# Side-chain replacements in a minibinder against a Rhynchospora glucosyltransferase

The starting design, a 71-residue minibinder, sat with one helix and one strand against UDP-glucose: flavonoid 3-O-glucosyltransferase from Rhynchospora (the target sequence may represent a single domain).

Target: MTESHVAVVAFPFSSHAGSLFSLARAMSSLAPSSHFSFLSTKHSLASLNSTLHLLSNVSLVPISDGVTSPHVPSHVEAIELFLKSFKDSLRESLKAAELAQGCKVSCIVSDLFVWLTADVADEMAVKWVPVRTGAPLDLYARLHADFIREVVGVGDEDTRSYSTFLALHDD

Starting design: MKNYKEIEGYEGLPEDVIEKLAKKIGKGEYEIELDPDDPNFATLYYDGYYARIPLKTAARIILYRILSPDR

Computed backbone of the complex, before any changes:
Amino acid sequence: MTESHVAVVAFPFSSHAGSLFSLARAMSSLAPSSHFSFLSTKHSLASLNSTLHLLSNVSLVPISDGVTSPHVPSHVEAIELFLKSFKDSLRESLKAAELAQGCKVSCIVSDLFVWLTADVADEMAVKWVPVRTGAPLDLYARLHADFIREVVGVGDEDTRSYSTFLALHDD
Amino acid sequence: MKNYKEIEGYEGLPEDVIEKLAKKIGKGEYEIELDPDDPNFATLYYDGYYARIPLKTAARIILYRILSPDR
């Protein structure tokens, strides 16, 4: 019987999922009597190391990417689609993970970029631990630039801190 | 961010000392930031300090938070 079932929830873009997976492996090694379900999109999971079968207490669980159209989304569009559907996708994947292991998820570790995980953890009355995966500067800048453009287009006045950040000075 | 002072020595401390620190830190308020350029390390932010620590130490801190039954 597994002592605890920990869900580890990734932000499935760029290097974020790989970084979080390294942490999941370290946790699984230190807590061999617990099971760790690593949740990420199917595409992201496919790019992970083929040594998965060496991690006896780690399972990979797909989470929906939110894409419903045959159109291939741009990088930013893919992030937006994923985040728009994220809470529902997470609830479904957590249920699948619990069914596969025959035990409830008792705590959730997630990338901070999927902060809505906190709401789901609260619904389940389980602990939530966010982890910052350290976004590449250019990815972080592009993400914030899109949000700031939407806000500036509607007249948001407090984009100065984001504008300073997005100026990047590193072209 | 916060005004953190780098804490020398987390890296390379004996395992039982790391275990003691990880338990104390895990019960408190901390932040862990992973290093996308070096998967063997992370940055710990705790009690006004920050330090570069092994990934294994970061994992231990998190485990004390999520697997600890109580105080």

The binder's second helix laid L55, A59, I62, L63 and I66 on a largely hydrophobic surface that included target L23, A26, M27, L30 and V129. In the binder's first strand, I32 and L34 made backbone hydrogen bonds to target R132, while E31 and E33 formed salt bridges with it.

All structures and effects on binding were computed from a model of the interface, not measured. Each step made several binder replacements in the template, the best design up to that point, and was judged against it.

## 1. L34I/P36L/I62V

L34I/P36L/I62V was predicted to diminish binding. Binder L36 gained packing on target H16, T133 and G134, but I34 lost T133, and the shorter V62 kept M27 while losing L23 and V129. Lost hydrophobic packing may have outweighed the gain in the loop. The template was retained.

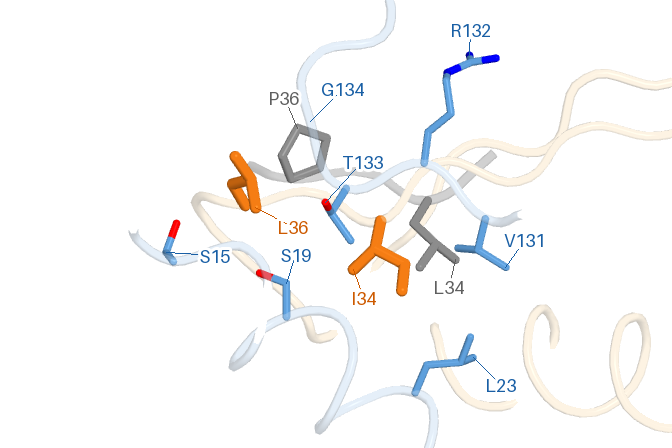
L34I and P36L near target S19, L23 and V131–G134, with old side chains gray, new ones orange and target residues blue. In every panel, a dashed line is a polar contact in that particular model; the text goes by what most predictions agree on, which may be fewer bonds.

## 2. E33L/L55G/A59G/I62S

E33L/L55G/A59G/I62S was predicted to be severely damaging and was discarded. The variant could not be placed reliably on the target. The replacements removed a salt-bridging acid and much of the helix's hydrophobic face, and glycines may also have destabilized the helix.

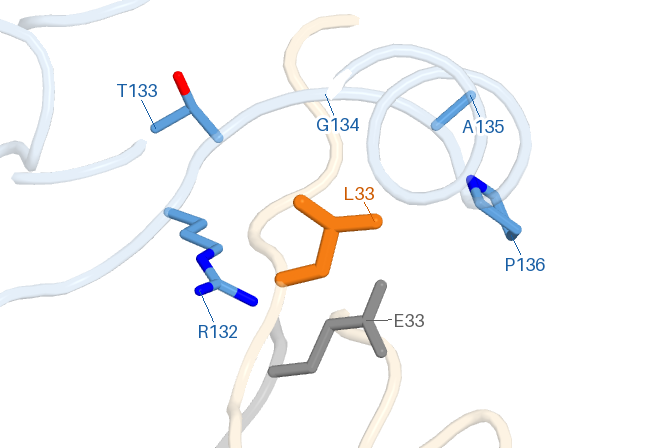
E33L beside target R132–P136.

## 3. E31R/N40D/K56D/A59I

A large predicted loss followed E31R/N40D/K56D/A59I, leaving the template unchanged. Binder R31 put a positive charge beside target R132, where an acid had paired with it. Binder D56 lost target L30, and I59 exchanged A26 and M27 for L23 as the binder shifted. Charge repulsion and poorer helix seating were both plausible causes.

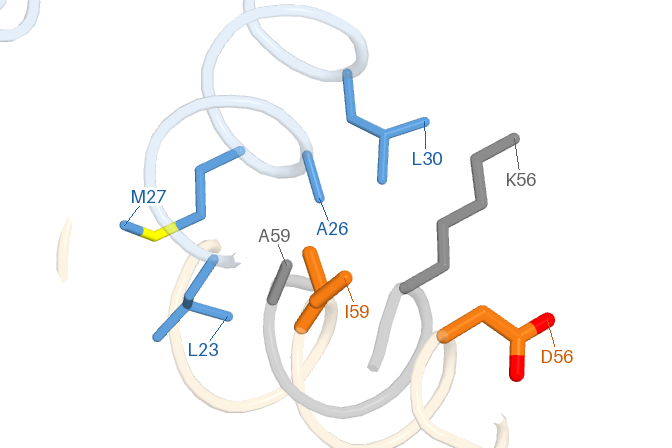
A59I and K56D near target L23, A26, M27 and L30.

## 4. M1E/L63Y/I66F

M1E/L63Y/I66F was predicted to bind far more weakly and was dropped. Binder Y63 kept target A31 but lost M27, L30 and F36, while F66 lost V109 and V129. The larger side chains thus touched less of the target, suggesting that rigid rings fitted this surface poorly.

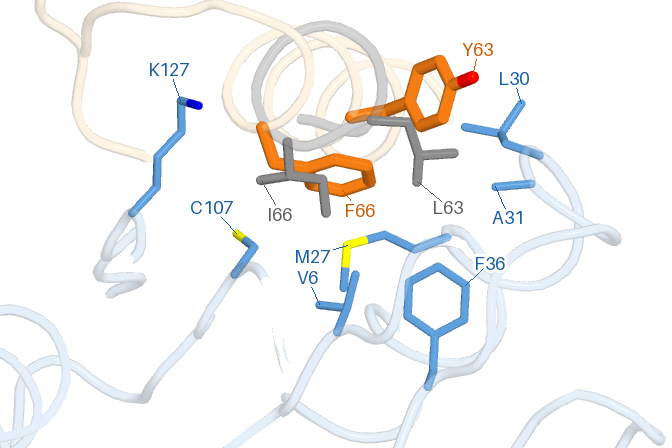
I66F and L63Y among target V6, M27, L30, F36 and C107.

## 5. M1R/L34M/L55E

M1R/L34M/L55E was predicted to be deleterious and was not kept. Binder E55 preserved leucine's contacts and added hydrogen bonds to target S22 and the L23 backbone, but M34 lost S19, L20 and T133. The new bonds may not have repaid the lost packing and the cost of desolvating an acid.

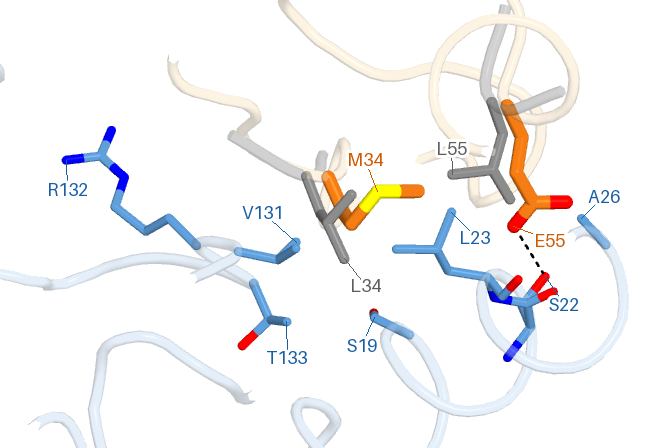
L34M and L55E near target S19, S22, L23 and V131.

## 6. Y45D/A59Y/I66L

Y45D/A59Y/I66L gave a large predicted loss, and the template stood. No dependable binding arrangement emerged. Binder A59 had rested against target A26 and M27, so a tyrosine may have lacked room there, although the other replacements could have contributed.

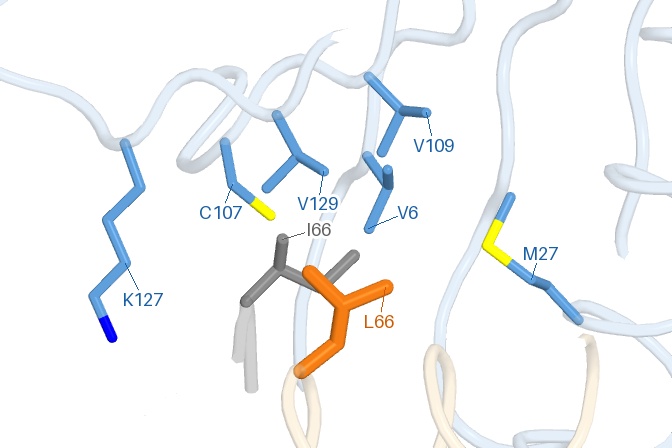
I66L, overlaid on the template's pose, near target V6, C107, V109 and V129.

## 7. E31T/I32E/L63M

E31T/I32E/L63M was predicted to diminish binding sharply and was rejected. Binder E32 kept the backbone bond to target R132, but neutral T31 could not sustain the salt bridge. Binder M63 held target M27 and F36 while losing L30 and A31. Both surfaces of the interface had therefore given up contacts.

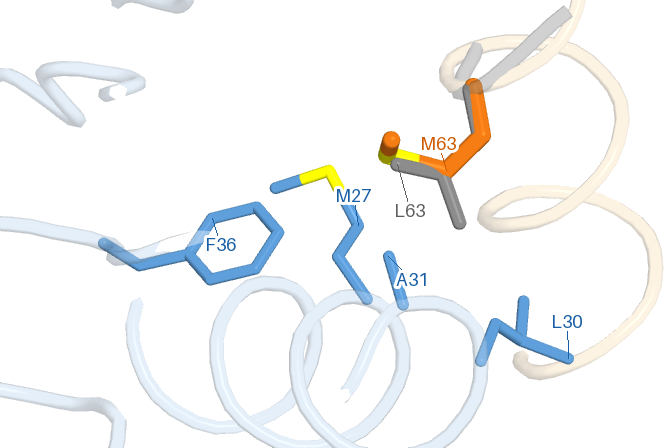
L63M near target M27, L30, A31 and F36.

## 8. Y30I/A59I/R65F

Y30I/A59I/R65F was predicted to be strongly deleterious and was set aside. Binder I59 additionally reached target L23 and L30, and F65 kept the backbone bond to K127. However, the binder moved: its L34 lost target L20, and its L55 lost S22 and L23. Extra bulk at position 59 may have displaced these other contacts.

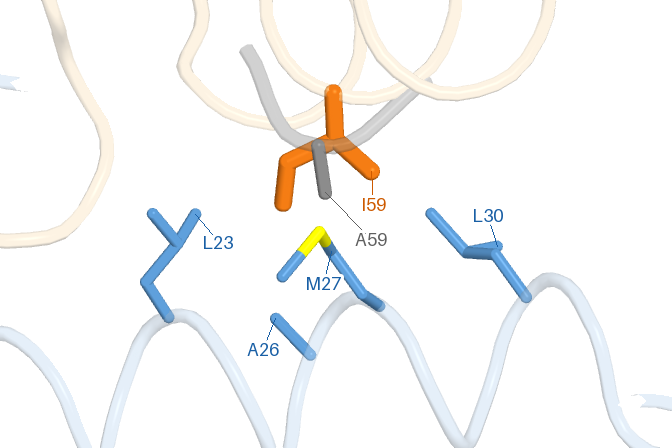
A59I facing target L23, A26, M27 and L30.

## 9. I32D/R60I/L67Q

For I32D/R60I/L67Q, much weaker binding was predicted, so the template remained. The variant's position was too uncertain to assign contacts. Aspartate is a poor strand former and may have disturbed the backbone pairing of binder position 32 with target R132.

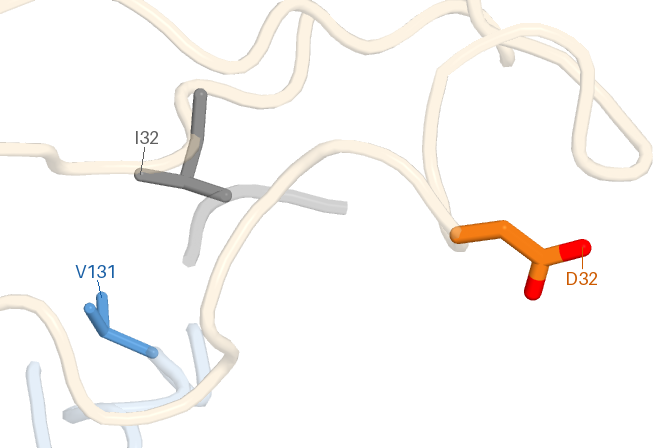
I32D, overlaid on the template's pose, beside target V131.

## 10. I18A/P54A/R71N

I18A/P54A/R71N was predicted to be beneficial and became the template. None of these binder positions, in the first helix, third strand and terminal loop respectively, touched the target consistently before or after. The contacts did not explain the gain, though an effect on the binder's own fold was possible.

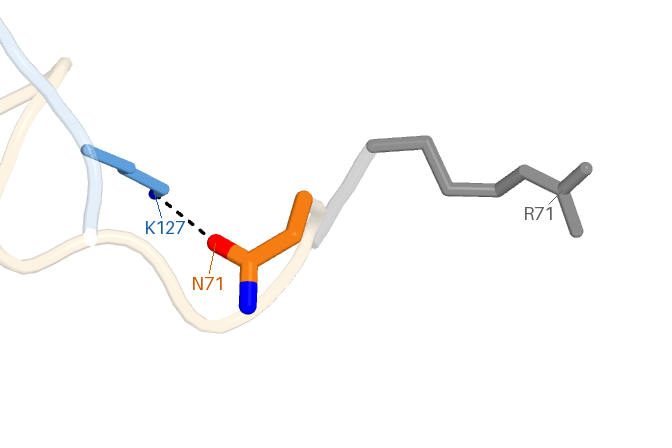
R71N near target K127, with the previous binder overlaid on the new pose.

## 11. I32W/K56I/I62W

I32W/K56I/I62W was predicted to be highly damaging and was not adopted. Binder I56 still touched target L30, but W32 lost the backbone bond to R132, and W62 traded M27 for V131. Binder L34 also lost target L20. The bulky tryptophans may have disrupted strand pairing and helix packing together.

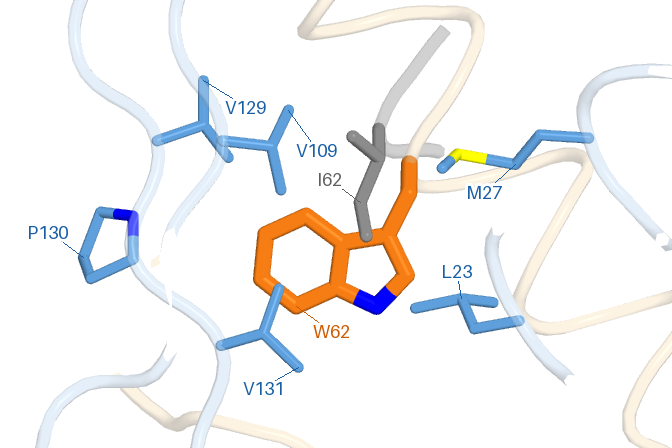
I62W among target L23, M27, V109, V129 and V131.

## 12. K2I/A59V/R65H/L67I

K2I/A59V/R65H/L67I produced a large predicted loss and was discarded. Binder V59 added target L30, while H65 lost V129. As in step 8, binder L34 lost target L20 and binder L55 lost S22 and L23. The recurrence suggested that even valine was too large at position 59.

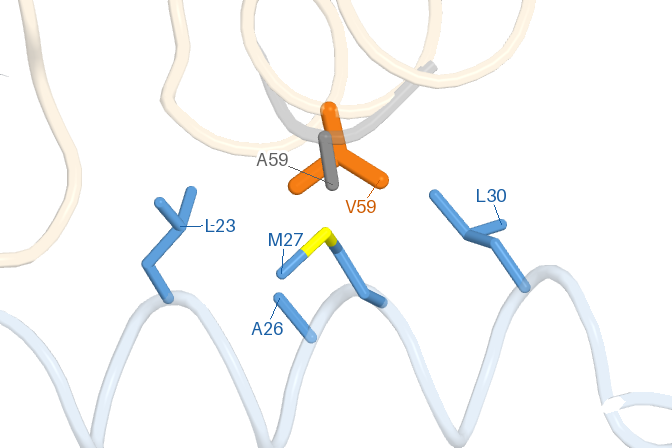
A59V facing target L23, A26, M27 and L30.

## 13. M1Y/E33F/I62L/N71Y

M1Y/E33F/I62L/N71Y was predicted to bind more weakly, and the template was kept. Binder F33 packed against target R132 without a salt bridge, and Y1 lost the contact methionine had made with D171. In a shifted pose, binder L62 exchanged target M27 and V129 for V131, hinting that side-chain shape mattered as well as hydrophobicity.

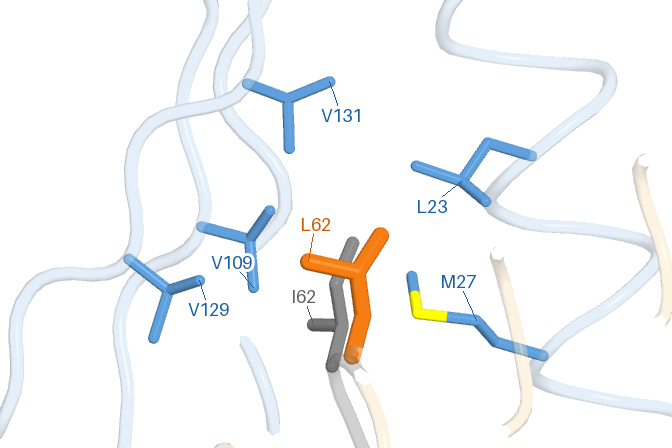
I62L near target L23, M27, V129 and V131.

## 14. A59V/R60E/I62L/I66K

A59V/R60E/I62L/I66K was predicted to diminish binding greatly and was rejected. No reliable complex was obtained. Binder K66 introduced a charge where isoleucine had packed among target V6, C107, V109 and V129, a likely penalty, although A59V and I62L had also appeared in earlier predicted losses.

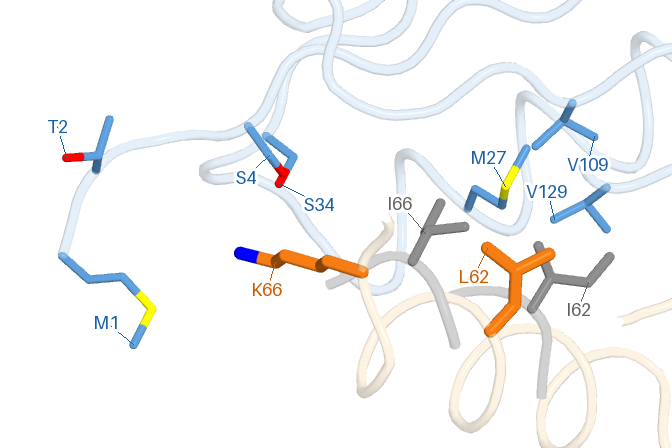
I66K and I62L near target S4, M27, V109 and V129.

## 15. K20E/I25V/G26A/E29P

K20E/I25V/G26A/E29P was predicted to boost binding and became the template. These binder positions, in the first helix and the following loop, made no lasting target contact before or after. The pose nevertheless shifted, and binder I62 gained target V109. Alanine in the helix and proline in the loop may have stiffened the scaffold, but no replacement was tested alone.

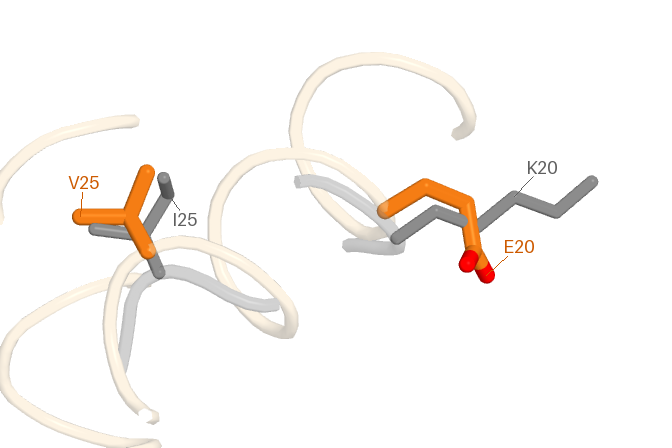
K20E and I25V, with no target residue close enough to be shown.

## The final design

The best design came from step 15 and carried I18A/K20E/I25V/G26A/E29P/P54A/R71N. It was predicted to bind far more tightly than the starting design. Its confidently modelled interface preserved the original contacts and also included a hydrogen bond from binder Y45 to target R132.

Final design: MKNYKEIEGYEGLPEDVAEELAKKVAKGPYEIELDPDDPNFATLYYDGYYARIALKTAARIILYRILSPDN

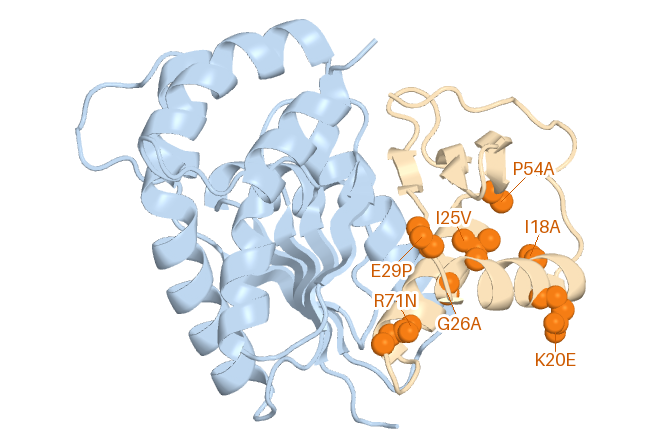
The final complex, with the target pale blue, the binder pale orange and side chains that differ from the start as orange spheres.

## What the predictions favored

Because replacements came in groups, preferences at single positions remained inferences. The predictions favored an aliphatic helix face on the binder: L55 against target S22, L23 and A26; a small A59 against A26 and M27; I62 against L23, M27, V109 and V129; L63 against M27, L30, A31 and F36; and I66 against V6, C107, V109 and V129. Binder K56 and R60 flanked target L30, while R65 and S68 hydrogen-bonded to K127 through backbone atoms.

On the binder's strand, the predictions favored acids at 31 and 33 for target R132, backbone pairing through I32 and L34, and leucine at 34 to cover target S19, L20, L23, V131 and T133.

They disfavored a positive charge beside target R132, enlargement of binder A59, and aromatic, charged or shortened side chains in the hydrophobic helix face. Even conservative exchanges at binder positions 34 and 62 accompanied predicted losses. Both predicted gains came from leaving the contact residues intact and changing the scaffold around them.